User: A tyrosine sits on a helix just past two glycines in my target, a PadR family transcriptional regulator from Streptomyces. How does this minibinder meet it?

Target: MTTEATDEEPPAAWLRGVIELAAAAVLAEGDRHGYAVAQRLNEAGFGRLRGGVLYPVLARLESEGVLSSTWAAGEGGPGRKVYTLTADGERWLASQNARWGRFAARMDQLLSSTVEEGRTR

Starting binder: SEDEEALELFKEVAEEYVEIAKEAKKELPAEEVEEIIYELMDVIYDLYEEVRKEIKGNEELLKELKDAKDEFFDVMDSILDEVEEEEQ

Modelled complex:
Amino acid sequence: MTTEATDEEPPAAWLRGVIELAAAAVLAEGDRHGYAVAQRLNEAGFGRLRGGVLYPVLARLESEGVLSSTWAAGEGGPGRKVYTLTADGERWLASQNARWGRFAARMDQLLSSTVEEGRTR
Amino acid sequence: SEDEEALELFKEVAEEYVEIAKEAKKELPAEEVEEIIYELMDVIYDLYEEVRKEIKGNEELLKELKDAKDEFFDVMDSILDEVEEEEQ
């Protein structure tokens, strides 16, 4: 077993459903290039996002106006694309946060009633 | 055609960038390799989007482009996996 038994990453299917929200939340903390977004999500317990998952997400958020980006010059390298949460993105994120609260509460109620019915026996 | 030339340019750049990542892995510490790979991904994804816009409307070339992009990211993600394993 080479998996990190002390850190459980969410199921991939769940992560795919929330990754746009998570990426925007990271960028609400401050502007970041893609590597820094991946690092911050890993620190939050989502594991290292694969580039093939991360980059389509960032591009979609930008195309929808949630993010903007600029190129920063690199030292001898190709440079970095720095992402910023826009004012529209801040509003979008606040709305999604409220919706997430309701979604999570519904899931908790559904799952809790199943467990509570069995647990007390 | 111009669309086919754009697709071939994408494939050539992607192949070159994979080689750059492989050479970096041989010569540099893990964190530096990771930073380089993400910088290469930044450029390739922008190039992918530019080429996709150029060949919009050609369904077969778009599929080839998407497949080439997916292969690039799969290879880069595999290199990143190897770098993380070697850190342990």

Reply: The binder's second and third helices surround that tyrosine, Tyr55, and cover Gly51 and Gly52, with acidic side chains facing nearby target arginines. All structures and binding changes here are computed from modelled interfaces, not measured.

User: On the binder's third helix, Asp77 pairs with target Arg48 and Arg50 and hydrogen-bonds to the backbone of both glycines, while Leu80 touches Arg48. What do D77R and L80S do?

Reply: Together they are predicted to impair binding severely, and no reliable pose emerges. Placing a positive charge beside two arginines is a plausible cause, though the substitutions aren't separated.

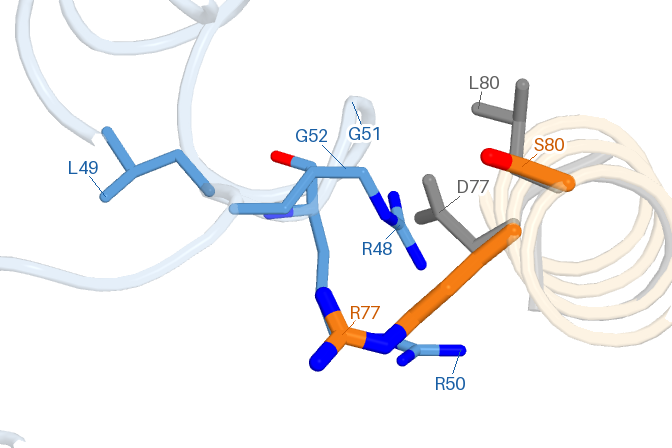
D77R and L80S laid onto the parent's pose near Arg48, Arg50, Gly51 and Gly52, with old side chains gray, new ones orange and target residues blue. Here and below, any dashes link polar atoms that lie close in one sampled model; the text follows the consensus of the predictions, so the two can differ.

User: On the second helix, Glu34 hydrogen-bonds to target Tyr35, and Tyr38 lies against Gly34, Tyr35, Ala38 and Tyr55. What about E34I with Y38W?

Reply: This design is predicted to improve binding and becomes the parent sequence. Ile34 touches Tyr35 without the hydrogen bond. Trp38 keeps the tyrosine's contacts, including a backbone hydrogen bond with Tyr55, and adds Gly51 and Leu54. The larger ring may fill this hollow better, although neither substitution is tested alone. A few contacts disappear elsewhere, including Asp77's salt bridge to Arg48.

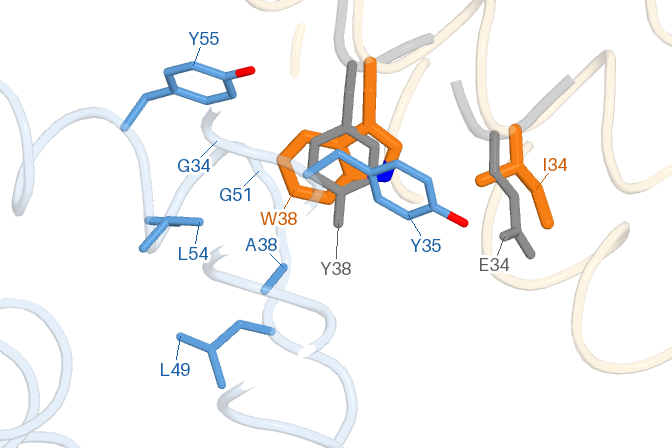
Y38W and E34I beside target Gly34, Tyr35, Ala38, Gly51, Leu54 and Tyr55.

User: Binder Ile34 now rests on Tyr35, and Met41 on Gly51 and Tyr55. How do I34H and M41P fare?

Reply: The pair is predicted to impair binding greatly, leaving no dependable model of the complex. Proline lacks the backbone NH that a helix needs, so it may distort the second helix, but histidine could contribute too.

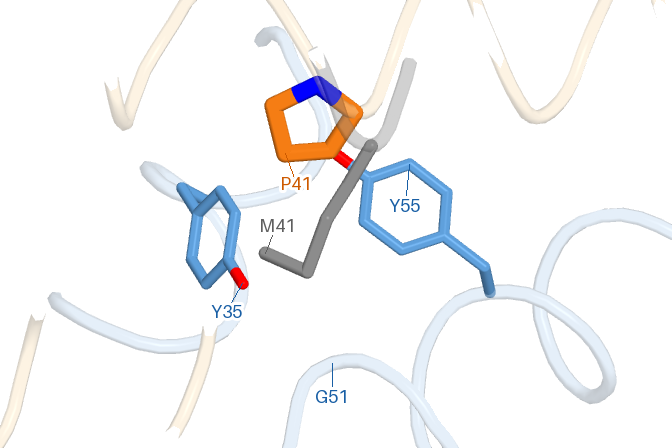
M41P near target Tyr35, Gly51 and Tyr55.

User: The binder's Phe73 covers Gly51, Gly52 and Tyr55. What happens with F73Y?

Reply: It is predicted to impair binding. Tyrosine touches the same three residues, so the contacts don't explain the loss. Perhaps its hydroxyl is poorly accommodated in a close-fitting spot.

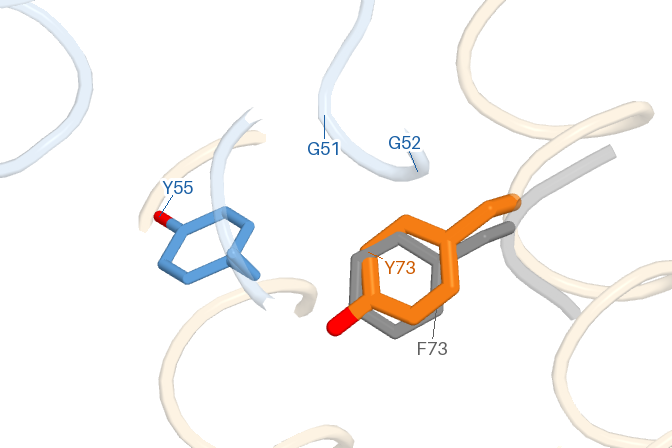
F73Y against target Gly51, Gly52 and Tyr55.

User: And F73Q, at that same ring?

Reply: Glutamine is predicted to impair binding sharply. It only grazes the three target residues, and binder Tyr45 loses contact with Pro56. Glycines leave the backbone exposed, and a flat, nonpolar ring probably covers it better than a flexible, polar chain.

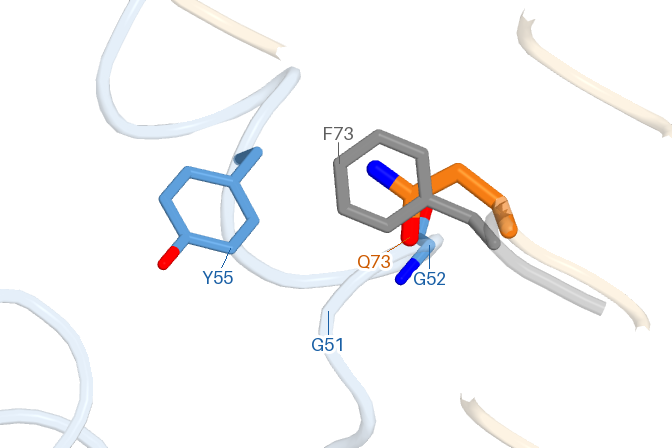
F73Q by target Gly51, Gly52 and Tyr55.

User: In the parent sequence, Asp77 touches Arg50 and hydrogen-bonds to the backbone of Gly51 and Gly52. What does D77E do?

Reply: Although the charge is unchanged, it is predicted to impair binding heavily. Glutamate forms a salt bridge with Arg50 and keeps the Gly51 bond, but loses the one to Gly52. Its extra methylene probably moves the carboxylate out of position to engage both glycines.

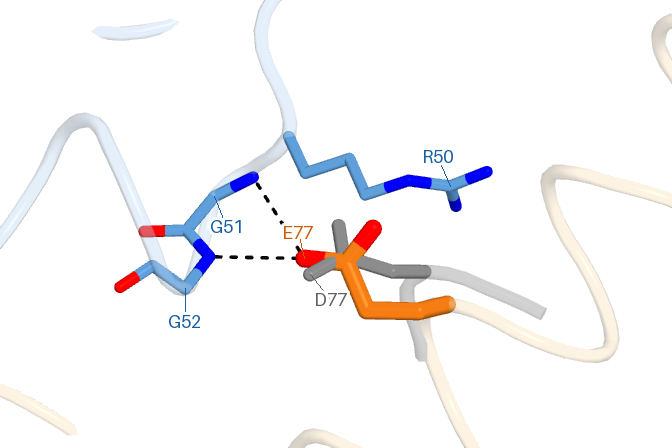
D77E with target Arg50, Gly51 and Gly52.

User: What if D77W replaces that aspartate by the glycines?

Reply: Tryptophan is also predicted to impair binding greatly, and the binder can't be placed with confidence. The bulky ring cannot accept hydrogen bonds as a carboxylate does, and it may crowd the target's backbone.

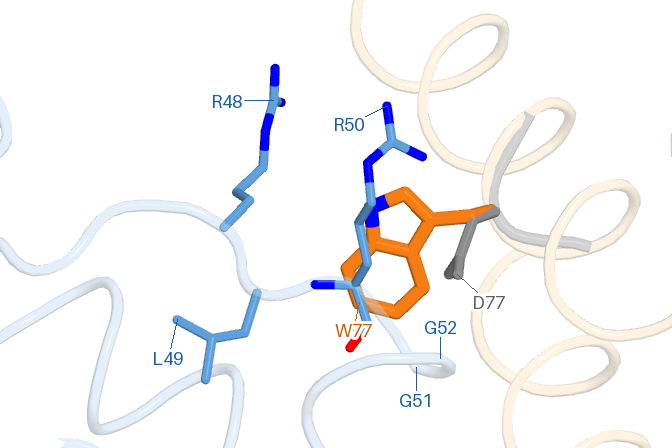
D77W laid onto the parent's pose near target Arg48, Arg50, Gly51 and Gly52.

User: Binder Trp38 spans Gly34, Tyr35, Ala38, Gly51, Leu54 and Tyr55. How does W38Q compare?

Reply: It is predicted to impair binding by a wide margin. Glutamine touches His33 and Tyr35 and hydrogen-bonds to Arg80, abandoning the rest of the hollow. Other contacts shift too: binder Glu39 loses its Arg80 salt bridge, and Met41 leaves Gly51. The large ring seems to anchor this helix.

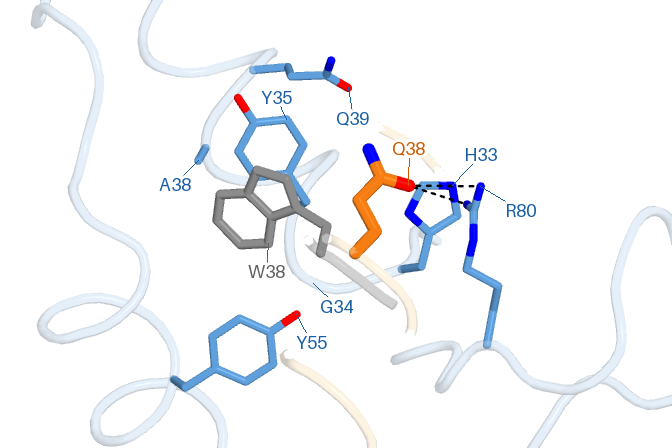
W38Q among target His33, Gly34, Tyr35, Ala38, Tyr55 and Arg80.

User: Back at Asp77, with its two bonds to the glycines, what comes of D77N?

Reply: This substitution is predicted to impair binding severely. Asparagine still touches Arg50 but makes neither backbone bond. Taken with glutamate, this suggests that the site needs both aspartate's charge and its short reach.

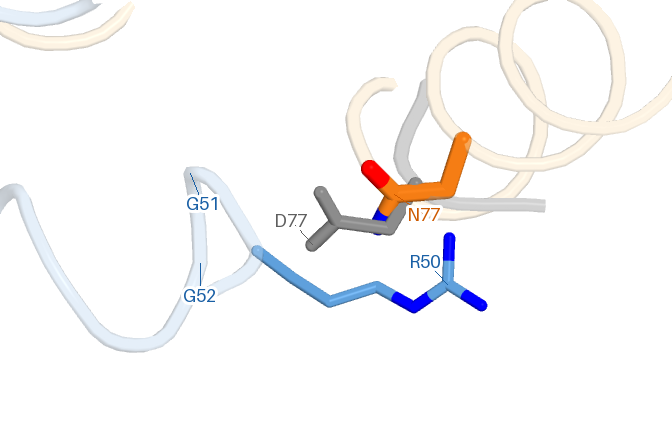
D77N beside target Arg50, Gly51 and Gly52.

User: Farther along the third helix, Glu84 lies against target Arg48 and forms a salt bridge with it. What about E84Y?

Reply: It is predicted to improve binding, and this design becomes the parent sequence. Tyr84 lies against Arg48 without a salt bridge, while binder Val43 loses contact with Pro78. An aromatic face can stack on arginine's flat, positive end, which may be worth more than an exposed ion pair.

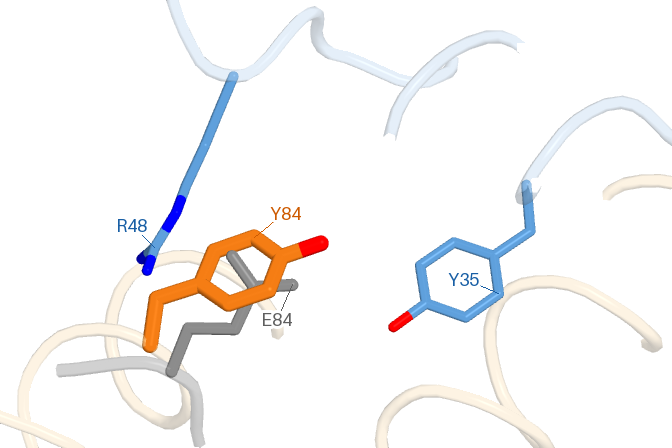
E84Y near target Arg48 and Tyr35.

User: That leaves the binder's Val43 touching only Trp71. What is the effect of V43S?

Reply: Serine is predicted to impair binding. It scarcely reaches Trp71, so the likely cost is lost nonpolar contact with that strand residue's ring.

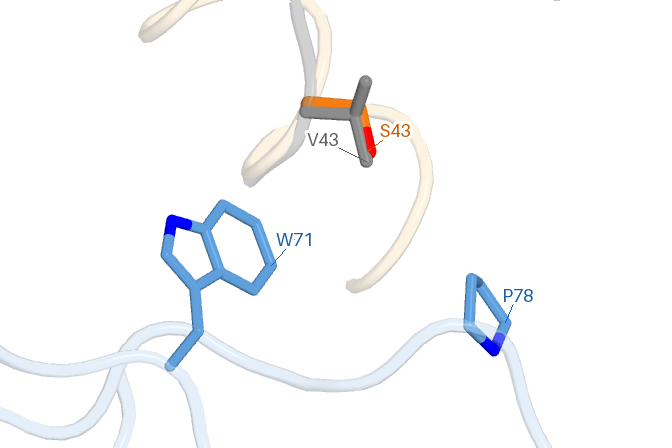
V43S near target Trp71 and Pro78.

User: Binder Met41 and Phe73 both touch Gly51 and Tyr55, and Phe73 also covers Gly52. How about M41I with F73L?

Reply: Together they are predicted to impair binding greatly. Ile41 retains only Tyr55, Leu73 retains only Gly52, and Trp38 loses its backbone hydrogen bond with Tyr55. Both side chains leave Gly51, which may explain the loss, though their shares are unknown.

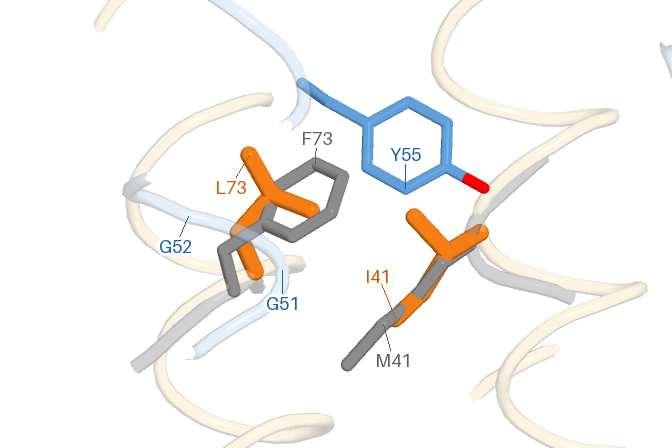
F73L and M41I around target Gly51, Gly52 and Tyr55.

User: The binder's Ile34 and Glu35 both touch target Tyr35, and Glu35 forms a salt bridge with Arg80. What do I34A and E35Q do?

Reply: They are predicted to leave binding about the same, so the parent sequence stays. Ala34 hardly meets Tyr35, while Gln35 keeps that contact without the salt bridge. New hydrogen bonds, from binder Glu31 to Tyr35 and Asp46 to Trp71, might compensate, or this edge may simply be tolerant.

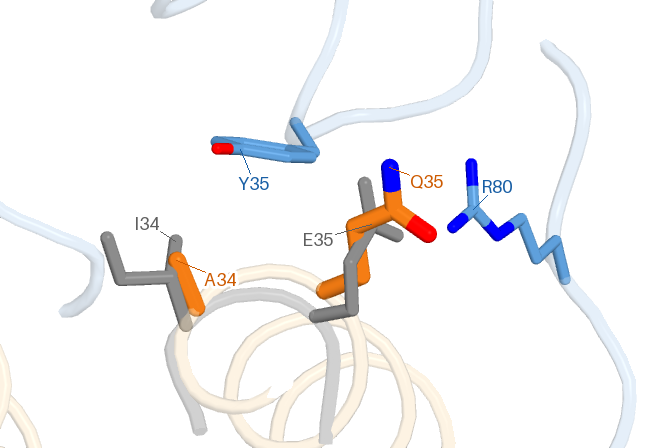
E35Q and I34A by target Tyr35 and Arg80.

User: Next are F73V and D81T, at the ring over the glycines and Tyr55 and at an aspartate paired with target Arg50. What follows?

Reply: This design is predicted to impair binding markedly. Val73 just brushes the glycines and misses Tyr55, Thr81 hardly reaches Arg50, and binder Val43 comes away from Trp71. The result fits a need for the ring at 73, but the lost salt bridge could matter as well.

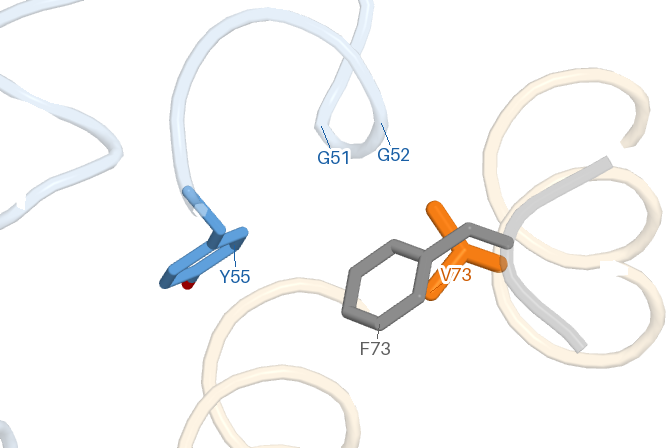
F73V near target Gly51, Gly52 and Tyr55.

User: What does E35Q do alone, given Glu35's contacts with Tyr35 and Arg80?

Reply: Predicted binding is essentially unchanged. Glutamine stays against Tyr35 and hydrogen-bonds to Arg80, so the charge looks dispensable. Since adding I34A also makes little difference, Trp38 seems the likelier source of the earlier gain from E34I with Y38W.

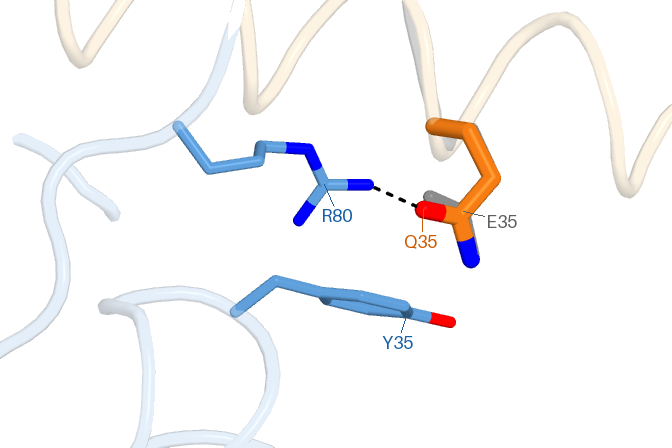
E35Q with target Tyr35 and Arg80.

User: And E35I, at that same glutamate?

Reply: It too is predicted to leave binding about level. Isoleucine makes only glancing contact with Tyr35 and Arg80, suggesting that this position contributes little. Binder Glu39 also pairs with Arg80 in the parent sequence, which may make Glu35 redundant.

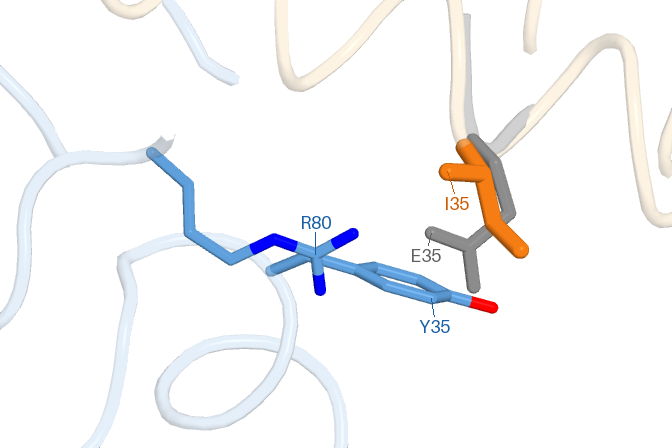
E35I next to target Tyr35 and Arg80.

User: Binder Tyr84 rests against Arg48. How does Y84W fare?

Reply: No appreciable change in binding is predicted, and Tyr84 stays. Tryptophan also lies against Arg48, and binder Asp81 gains a salt bridge to that arginine. Either aromatic face apparently serves.

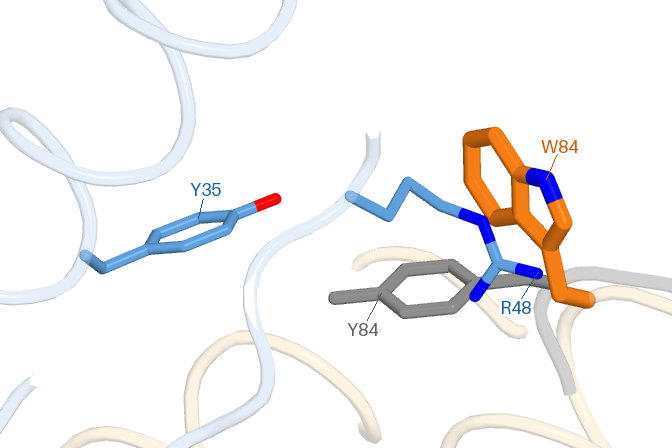
Y84W near target Arg48 and Tyr35.

User: Which design is best overall?

Reply: The one carrying E34I, Y38W and E84Y. It is predicted to improve binding greatly over the start, and its interface is modelled with confidence.

Final binder: SEDEEALELFKEVAEEYVEIAKEAKKELPAEEVIEIIWELMDVIYDLYEEVRKEIKGNEELLKELKDAKDEFFDVMDSILDEVYEEEQ

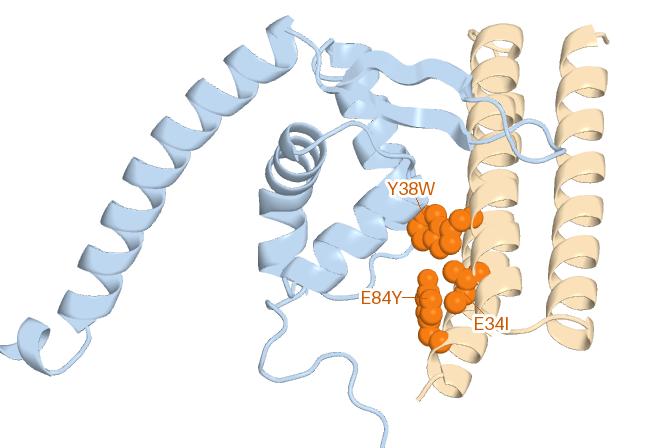
The final complex, with the target pale blue, the binder pale orange and side chains that differ from the start as orange spheres.

User: What does this target want from a binder?

Reply: The predictions favor close coverage of Gly51, Gly52 and Tyr55. That means a large aromatic at binder position 38, with tryptophan the best seen, phenylalanine at 73, and aspartate at 77 to bond with both glycine backbones. Met41 adjoins this core and is worth keeping, though it changes only alongside other substitutions.

Around the core, the predictions favor tyrosine or tryptophan at 84 against Arg48, and nonpolar valine at 43 against Trp71. Binder Asp42 and Tyr45 also contact Tyr55, while Glu39, Asp46 and Asp81 pair with target Arg80, Lys81 and Arg50, but their individual value is untested. Position 35, and probably 34, allows more freedom.

Avoid smaller polar side chains at 38, 43 and 73, and probably proline within the second helix. Above all, take care over the glycines, where even the conservative F73Y and D77E are predicted to impair binding.